# Tuning a nanobody against an acyl carrier protein

The target is an acyl carrier protein from unclassified Betaproteobacteria: MANELQQKIQRFILENYLFTDDPAALSPDESLLKQGIVDSTGMMQIIAFIEEELGVPVADEEMIPENLESVNKIVRFALSKLQTA

The starting binder is a nanobody: QVQLQESGGGLVQPGGSLRLSCAASGLSISPNRMSWYRQAPGKERELVATTAFGVDITQYADSVKGRFTISRDNAKNTVSLQMNSLKPEDTAVYYCNLVIVRRRIKSEYWGQGTQVTVSS

Structure prediction before any mutation:
């Protein structure tokens, strides 16, 4: 279930910021900002990717490390946006 | 212009089934997000089922899990909601919803709704 979303997010980051298709190059738990994988502009591009792929808006208040700092956190956050109330 | 048209509503006895359809025109439902909502009289509108086609993820409200199934037919540009084991509390107007987000801009479209009544 979450594997397909995780794979798409991971592939997006690998292709656009690490320039590889090797999944071992990106741990799903490592910090994207602290490890220098993306800068703040790259984080906004990841957010836009999530919004467009899932059809969910991400509010400015939701752009926090608890939601976005790693692939796994991004996946959890993205799934919560789809969750019914 | 984008238009959504629901069909398939009606009166059914408890335990029965209905299949709702939502035909979209003016825009492809793939790869966008399609949802079904419902609103009973005097209650707030609630999400029933949603599917994000771009990532092939589908989620359901807890109250309908195991009984309702959302599906799509891309050739007909149609999303459907199969509703089984219907209960009186499923009585509501059901709305089809399409959401597109591009460049951080949300566009949202609603159908006119179709009435589902579950009564003995």

Numbering runs sequentially along each chain, with no antibody scheme. Every structure and binding effect here is a computed prediction, not a measurement.

The target's site includes an acidic stretch of helix, Glu51 to Glu53, leading through Leu54 into a loop from Gly55 to Val58. Nearby, its Leu5, Leu79 and Leu82 offer nonpolar surface, and its Glu4 and Lys8 add charge. The nanobody's CDR2 lies against the leucines, while CDR1 and CDR3 meet the helix end and loop.

Each step mutates the template, meaning the best design so far, and is compared with it.

## Step 1: R33F and V55F

If the binder takes on R33F and V55F, its engagement with the target is predicted to suffer. In the template, Arg33 of CDR1 packs against the target's Leu54 and Gly55 and hydrogen-bonds to their backbone. Val55 of CDR2 touches the target's Leu5 and Leu54.

The mutant has no reliable docked position. Phenylalanine cannot replace arginine's hydrogen bonds and may crowd valine's spot, but either mutation could be responsible. We keep neither.

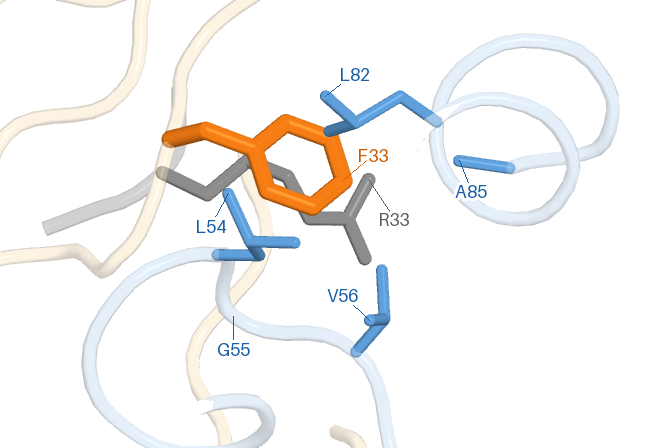
R33F near the target's Leu54 and Gly55, with the old side chain in gray, the new one in orange and target residues in blue. Throughout, dashed lines are the polar contacts of just the one model drawn; the text follows the consensus of the predictions, so the two can differ.

## Step 2: D56H

The prediction for D56H is that the nanobody binds about as well as before. Asp56, in CDR2, sits close to the like-charged Glu4 of the target. Histidine instead packs against that glutamate and hydrogen-bonds to it, and the binder's Arg104 picks up the target's Ala48.

The chemistry looks friendlier, yet brings no clear gain, so Asp56 stays.

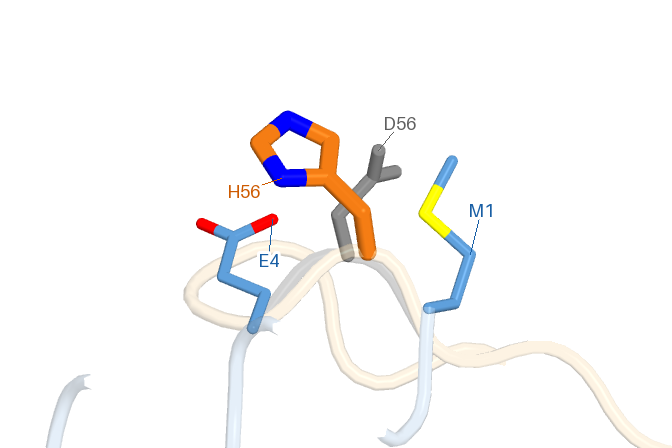
D56H beside the target's Met1 and Glu4.

## Step 3: D56H and R104N

Following D56H and R104N, the complex shows impaired binding in the model. The template's Arg104, in CDR3, lies against the target's Glu51, forms a salt bridge with it and hydrogen-bonds to the backbone of the target's Val58.

The mutant cannot be placed with confidence. Since D56H alone is neutral, suspicion falls on asparagine, which lacks arginine's charge and reach. Both mutations are dropped.

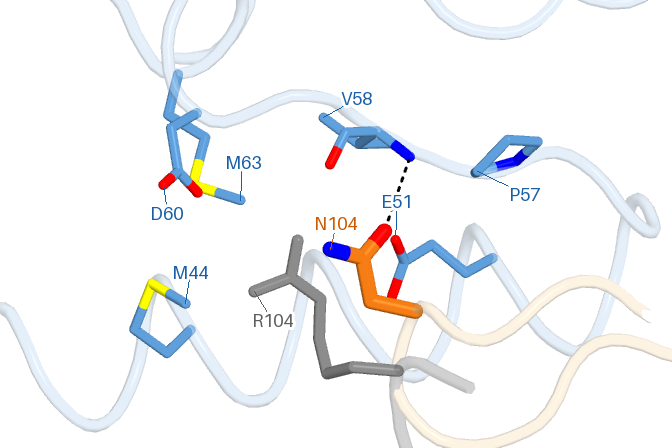
R104N with the target's Glu51, Val58 and neighboring residues.

## Step 4: G54S and V101I

Together, G54S and V101I strengthen predicted binding. In CDR2, Ser54 keeps glycine's backbone hydrogen bond to the target's Lys8 and adds hydrogen bonds to the target's Glu53, including its backbone. In CDR3, Ile101 retains valine's packing on the target's Glu51, Gly55 and Val56 and extends to Pro57, which the binder's Lys106 stops touching.

A new hydroxyl and a slightly larger nonpolar group are both plausible contributors, and we cannot separate them. The pair enters the template.

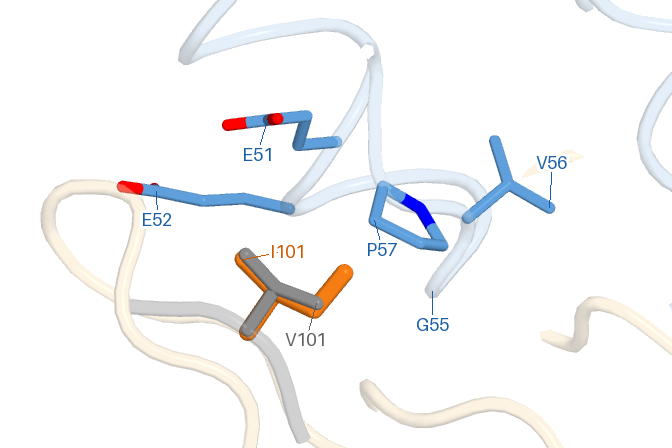
V101I beside the target's Glu51, Gly55, Val56 and Pro57.

## Step 5: R104L

If R104L is applied, binding is expected to fall sharply. The template's Arg104 now rests on the target's Met44, Ala48 and Glu51, with its salt bridge and backbone hydrogen bond intact.

Leucine could supply some packing but neither polar interaction, and no convincing complex emerges. Nonpolar bulk seems insufficient here, so arginine stays.

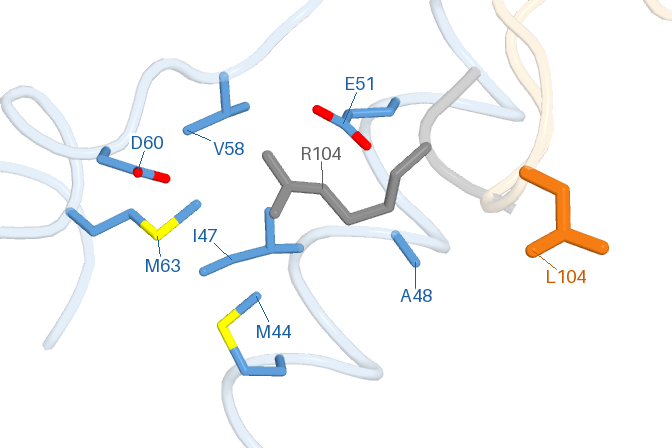
R104L laid onto the template's pose, near the target's Met44, Ala48, Glu51 and Val58.

## Step 6: R104T

Under R104T, modelled binding is far worse, and the nanobody's placement becomes uncertain. Threonine can donate a hydrogen bond, but it is uncharged and probably too short to bridge the target's Glu51 and Val58 as arginine does. The template is unchanged.

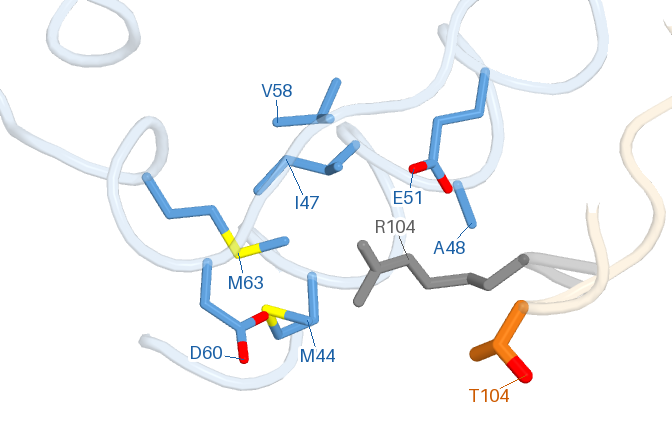
R104T near the target's Glu51 and Val58.

## Step 7: I57V and R102E

With I57V and R102E, engagement is predicted to weaken. Ile57, in CDR2, nestles against the target's Leu5, Leu79 and Leu82. Valine keeps the latter two but trades Leu5 for the target's Met1 and Leu54. In CDR3, Arg102 leans on the target's Glu52, whereas glutamate finds no lasting contact.

Other contacts shift too: the binder's Ser54 loses its hydrogen bonds to the target's Glu53, while its Asn32 gains one to the target's Glu52 backbone. Adding negative charge beside an acidic helix may hurt, as may trimming the isoleucine. Neither is tested alone, and neither is kept.

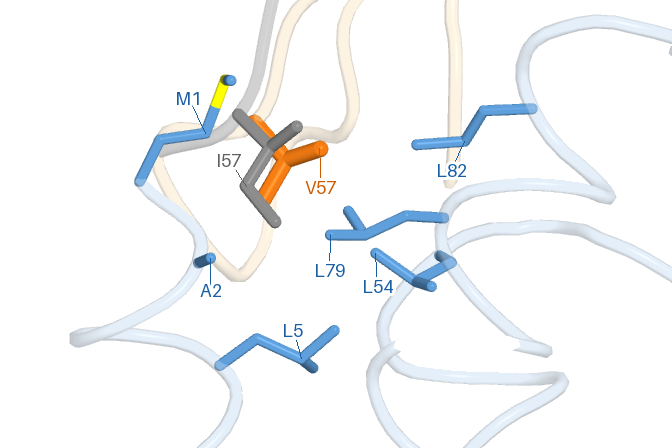
I57V among the target's Met1, Leu5, Leu54, Leu79 and Leu82.

## Step 8: R33Q

The computed verdict on R33Q is much poorer binding. The template's Arg33 covers the target's Leu54, Gly55 and Val56 and hydrogen-bonds to the backbone of the first two. With glutamine, there is no trustworthy binding geometry.

Backbone carbonyls at the end of a helix suit a long, positively charged donor. Neither glutamine nor the earlier phenylalanine fits that description, which may explain the loss. Arg33 remains.

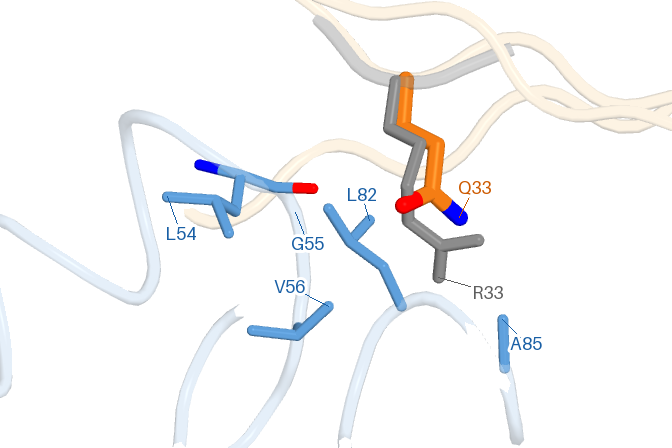
R33Q overlaid on the template's pose, by the target's Leu54, Gly55 and Val56.

## Step 9: V99N

After V99N, the complex shows severely impaired predicted binding. Val99, in CDR3, touches just the target's Gly55, yet the asparagine mutant has no well-defined docking.

That modest contact hardly explains so large a loss. Glycine leaves the backbone open to close packing, and burying an amide there may be costly. Valine might also support the shape of CDR3. We keep it.

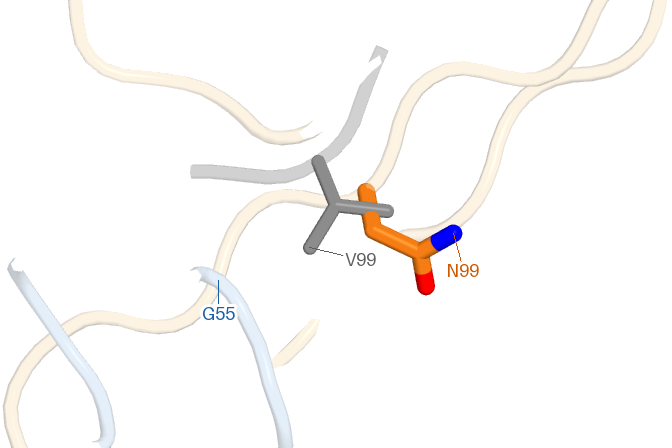
V99N next to the target's Gly55.

## Step 10: R104A

R104A greatly weakens modelled binding, leaving the nanobody's position unresolved. Alanine gives up the salt bridge to the target's Glu51, the hydrogen bond to its Val58 and most of the packing surface.

Because alanine is unlikely to clash, the losses at this position probably reflect the absence of arginine's interactions. Arg104 is retained.

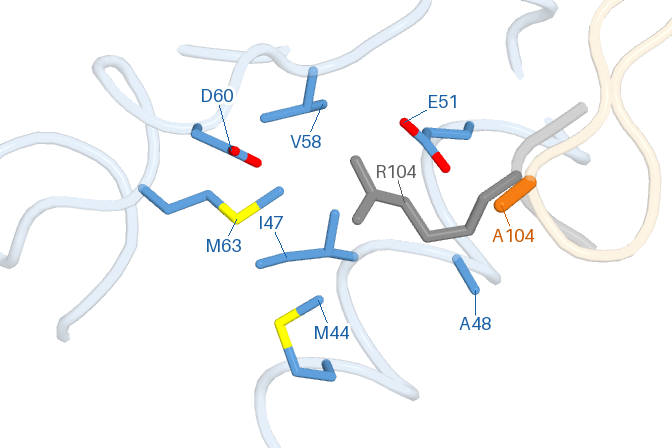
R104A with the target's Met44, Ala48, Glu51 and Val58.

## Step 11: I101P

Apply I101P, and predicted binding drops steeply. The template's Ile101 spreads across the target's Glu51, Gly55, Val56 and Pro57, but the proline mutant yields no credible arrangement.

Proline has less reach and restricts the backbone, so it may both shed packing and bend CDR3 away from its fit. Isoleucine stays.

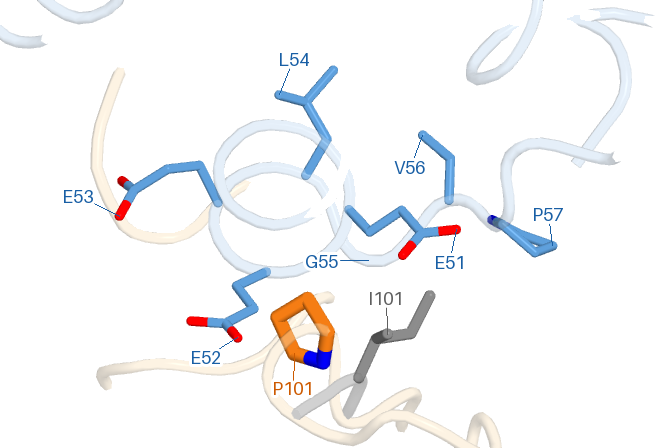
I101P laid onto the template's pose, beside the target's Glu51 through Pro57.

## Step 12: A52P

Under A52P, computed binding is far better. Ala52, in CDR2, touches the target's Leu54, and proline reaches both that residue and Leu82. Nearby, the binder's Asn32 gains packing and a hydrogen bond to the backbone of the target's Glu52, which the binder's Arg102 releases. The binder's Ser54 swaps its hydrogen bonds to the target's Glu53 for packing.

The ring probably fills nonpolar space between the leucines and may steady CDR2. Unlike in the previous step, proline replaces a smaller residue. A52P joins the template.

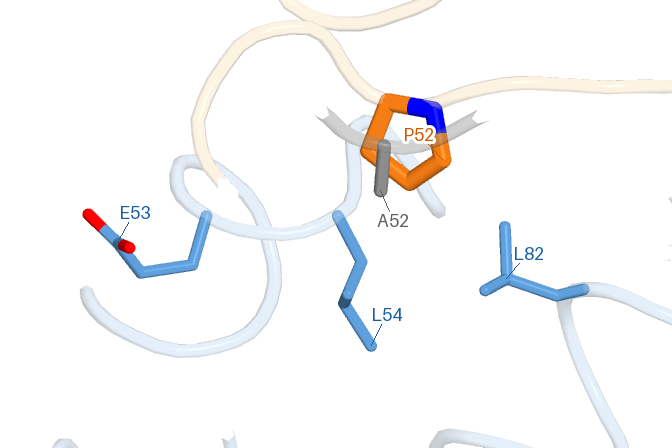
A52P beside the target's Glu53, Leu54 and Leu82.

## Step 13: Q59A

If the binder takes on Q59A, its predicted engagement improves. Gln59, in CDR2, began with a hydrogen bond to the backbone of the target's Gln83, but in the current template it only packs against the target's Leu82 and Gln83. Alanine touches the same residues.

The contacts don't explain the gain, though shedding a flexible polar group with no hydrogen-bond partner on the target could help. Q59A is carried forward.

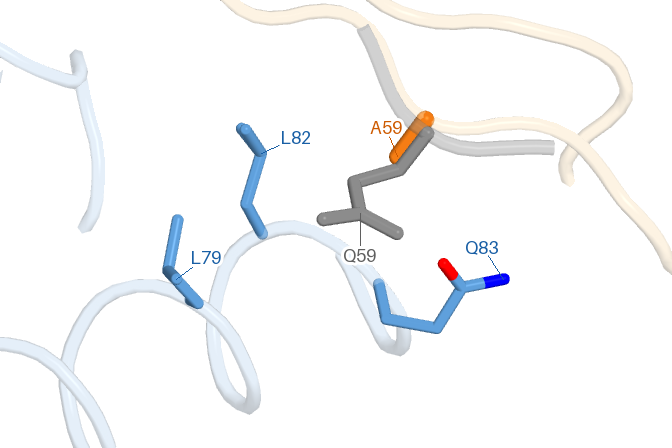
Q59A near the target's Leu79, Leu82 and Gln83.

## Step 14: K106Y

The forecast for K106Y is essentially no difference in binding. Lys106, in CDR3, is back against the target's Pro57 in this template, and tyrosine rests there too.

Aromatic rings often pair well with proline, but lysine's carbon chain seems to serve equally well. We keep lysine.

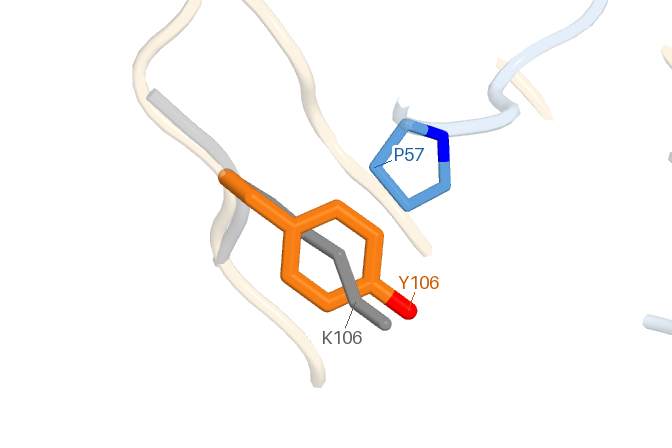
K106Y against the target's Pro57.

## Step 15: D56H and K106Y

Following D56H and K106Y, modelled binding is about unchanged. The binder's residue 56 now hydrogen-bonds through its backbone to the target's Glu4, and histidine keeps that bond while adding another. Tyr106 again takes over lysine's contact with the target's Pro57.

Mutations that were each neutral remain so together, and the template stands.

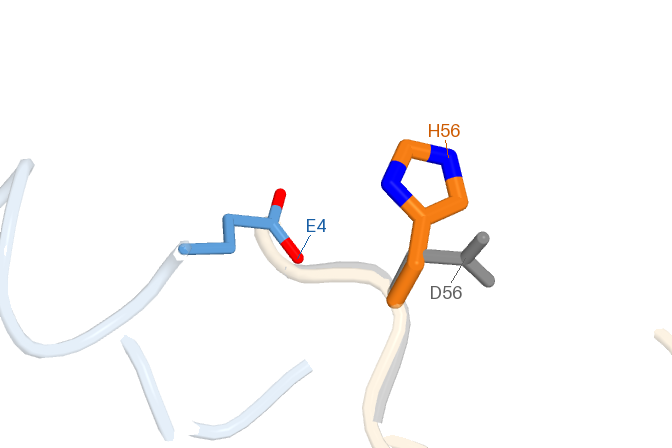
D56H beside the target's Glu4.

## Step 16: R103Y

R103Y leaves predicted binding much as it was. Arg103, in CDR3, hydrogen-bonds to the target's Glu52 through its own backbone, and tyrosine does the same.

That likely explains why this arginine is replaceable when its neighbor Arg104 is so sensitive: the contact needs no particular side chain. The mutation is not adopted.

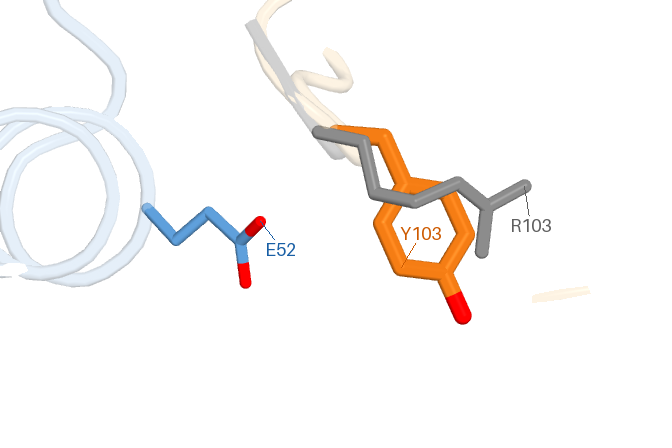
R103Y near the target's Glu52.

## Step 17: S54K and V55I

If S54K and V55I are applied, binding is expected to stay roughly flat. Like serine, the binder's Lys54 packs on the target's Glu53 and makes a backbone hydrogen bond to its Lys8, but no salt bridge appears. Ile55 extends valine's packing from the target's Lys8 to Glu4 and Leu5 as well.

The wider footprint brings no net benefit in this pair, so the template holds.

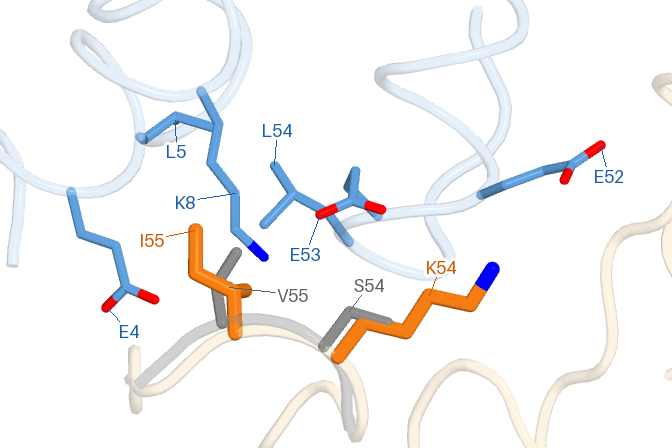
V55I and S54K with the target's Glu4, Leu5, Lys8 and Glu53.

## Step 18: V55Y and R104T

Under V55Y and R104T, predicted binding is much worse, with no dependable model of the complex. Tyrosine replaces a compact valine resting on the target's Lys8, while threonine again removes arginine's links to the target's Glu51 and Val58.

R104T caused a large loss by itself on an earlier template, so we learn little about tyrosine. Neither is kept.

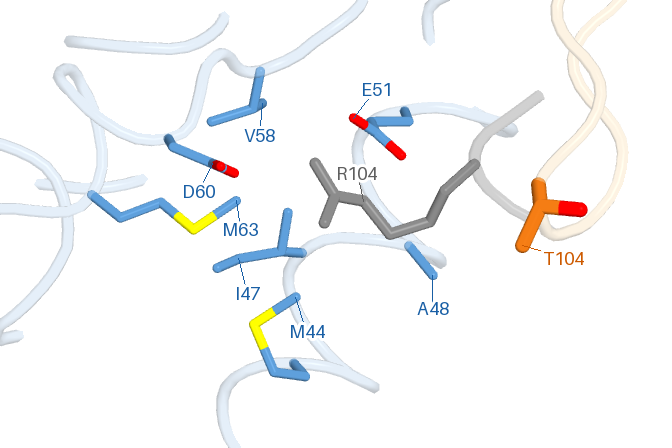
R104T overlaid on the template's pose, near the target's Met44, Glu51 and Val58.

## The resulting design

The best design carries A52P, G54S, Q59A and V101I: QVQLQESGGGLVQPGGSLRLSCAASGLSISPNRMSWYRQAPGKERELVATTPFSVDITAYADSVKGRFTISRDNAKNTVSLQMNSLKPEDTAVYYCNLVIIRRRIKSEYWGQGTQVTVSS

It is predicted to bind far better than the starting nanobody, with a confidently modelled interface. Its framework also takes part, with Tyr37 and Leu47 meeting the target's Ala85, and Tyr60 making a backbone hydrogen bond to the target's Gln83.

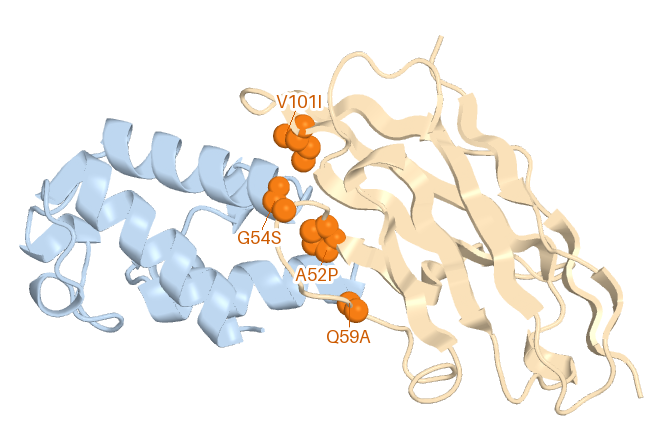
The whole final complex, with the target in pale blue, the binder in pale orange and side chains that differ from the start as orange spheres.

## What this target wants

The predictions favor two arginines on the binder. Arg104 pairs with the target's Glu51 and reaches its Val58 backbone, while Arg33 addresses the backbone around its Gly55. The shorter, uncharged replacements tried all fare badly.

They also favor close nonpolar packing: the binder's Pro52 and Ile57 against the target's leucines, a small Ala59 beside its Leu82 and Gln83, and the binder's Val99 and Ile101 over the loop beginning at the target's Gly55. Ser54 is worth keeping, though its benefit was never separated from that of Ile101.

Binder positions 56, 103 and 106 tolerate the substitutions tried, as do 54 and 55 with lysine and isoleucine together. The models argue against asparagine at 99 and proline at 101. Less firmly, since these appear only in pairs, they suggest caution with an acid at 102, a shorter side chain at 57 or an aromatic ring at 55.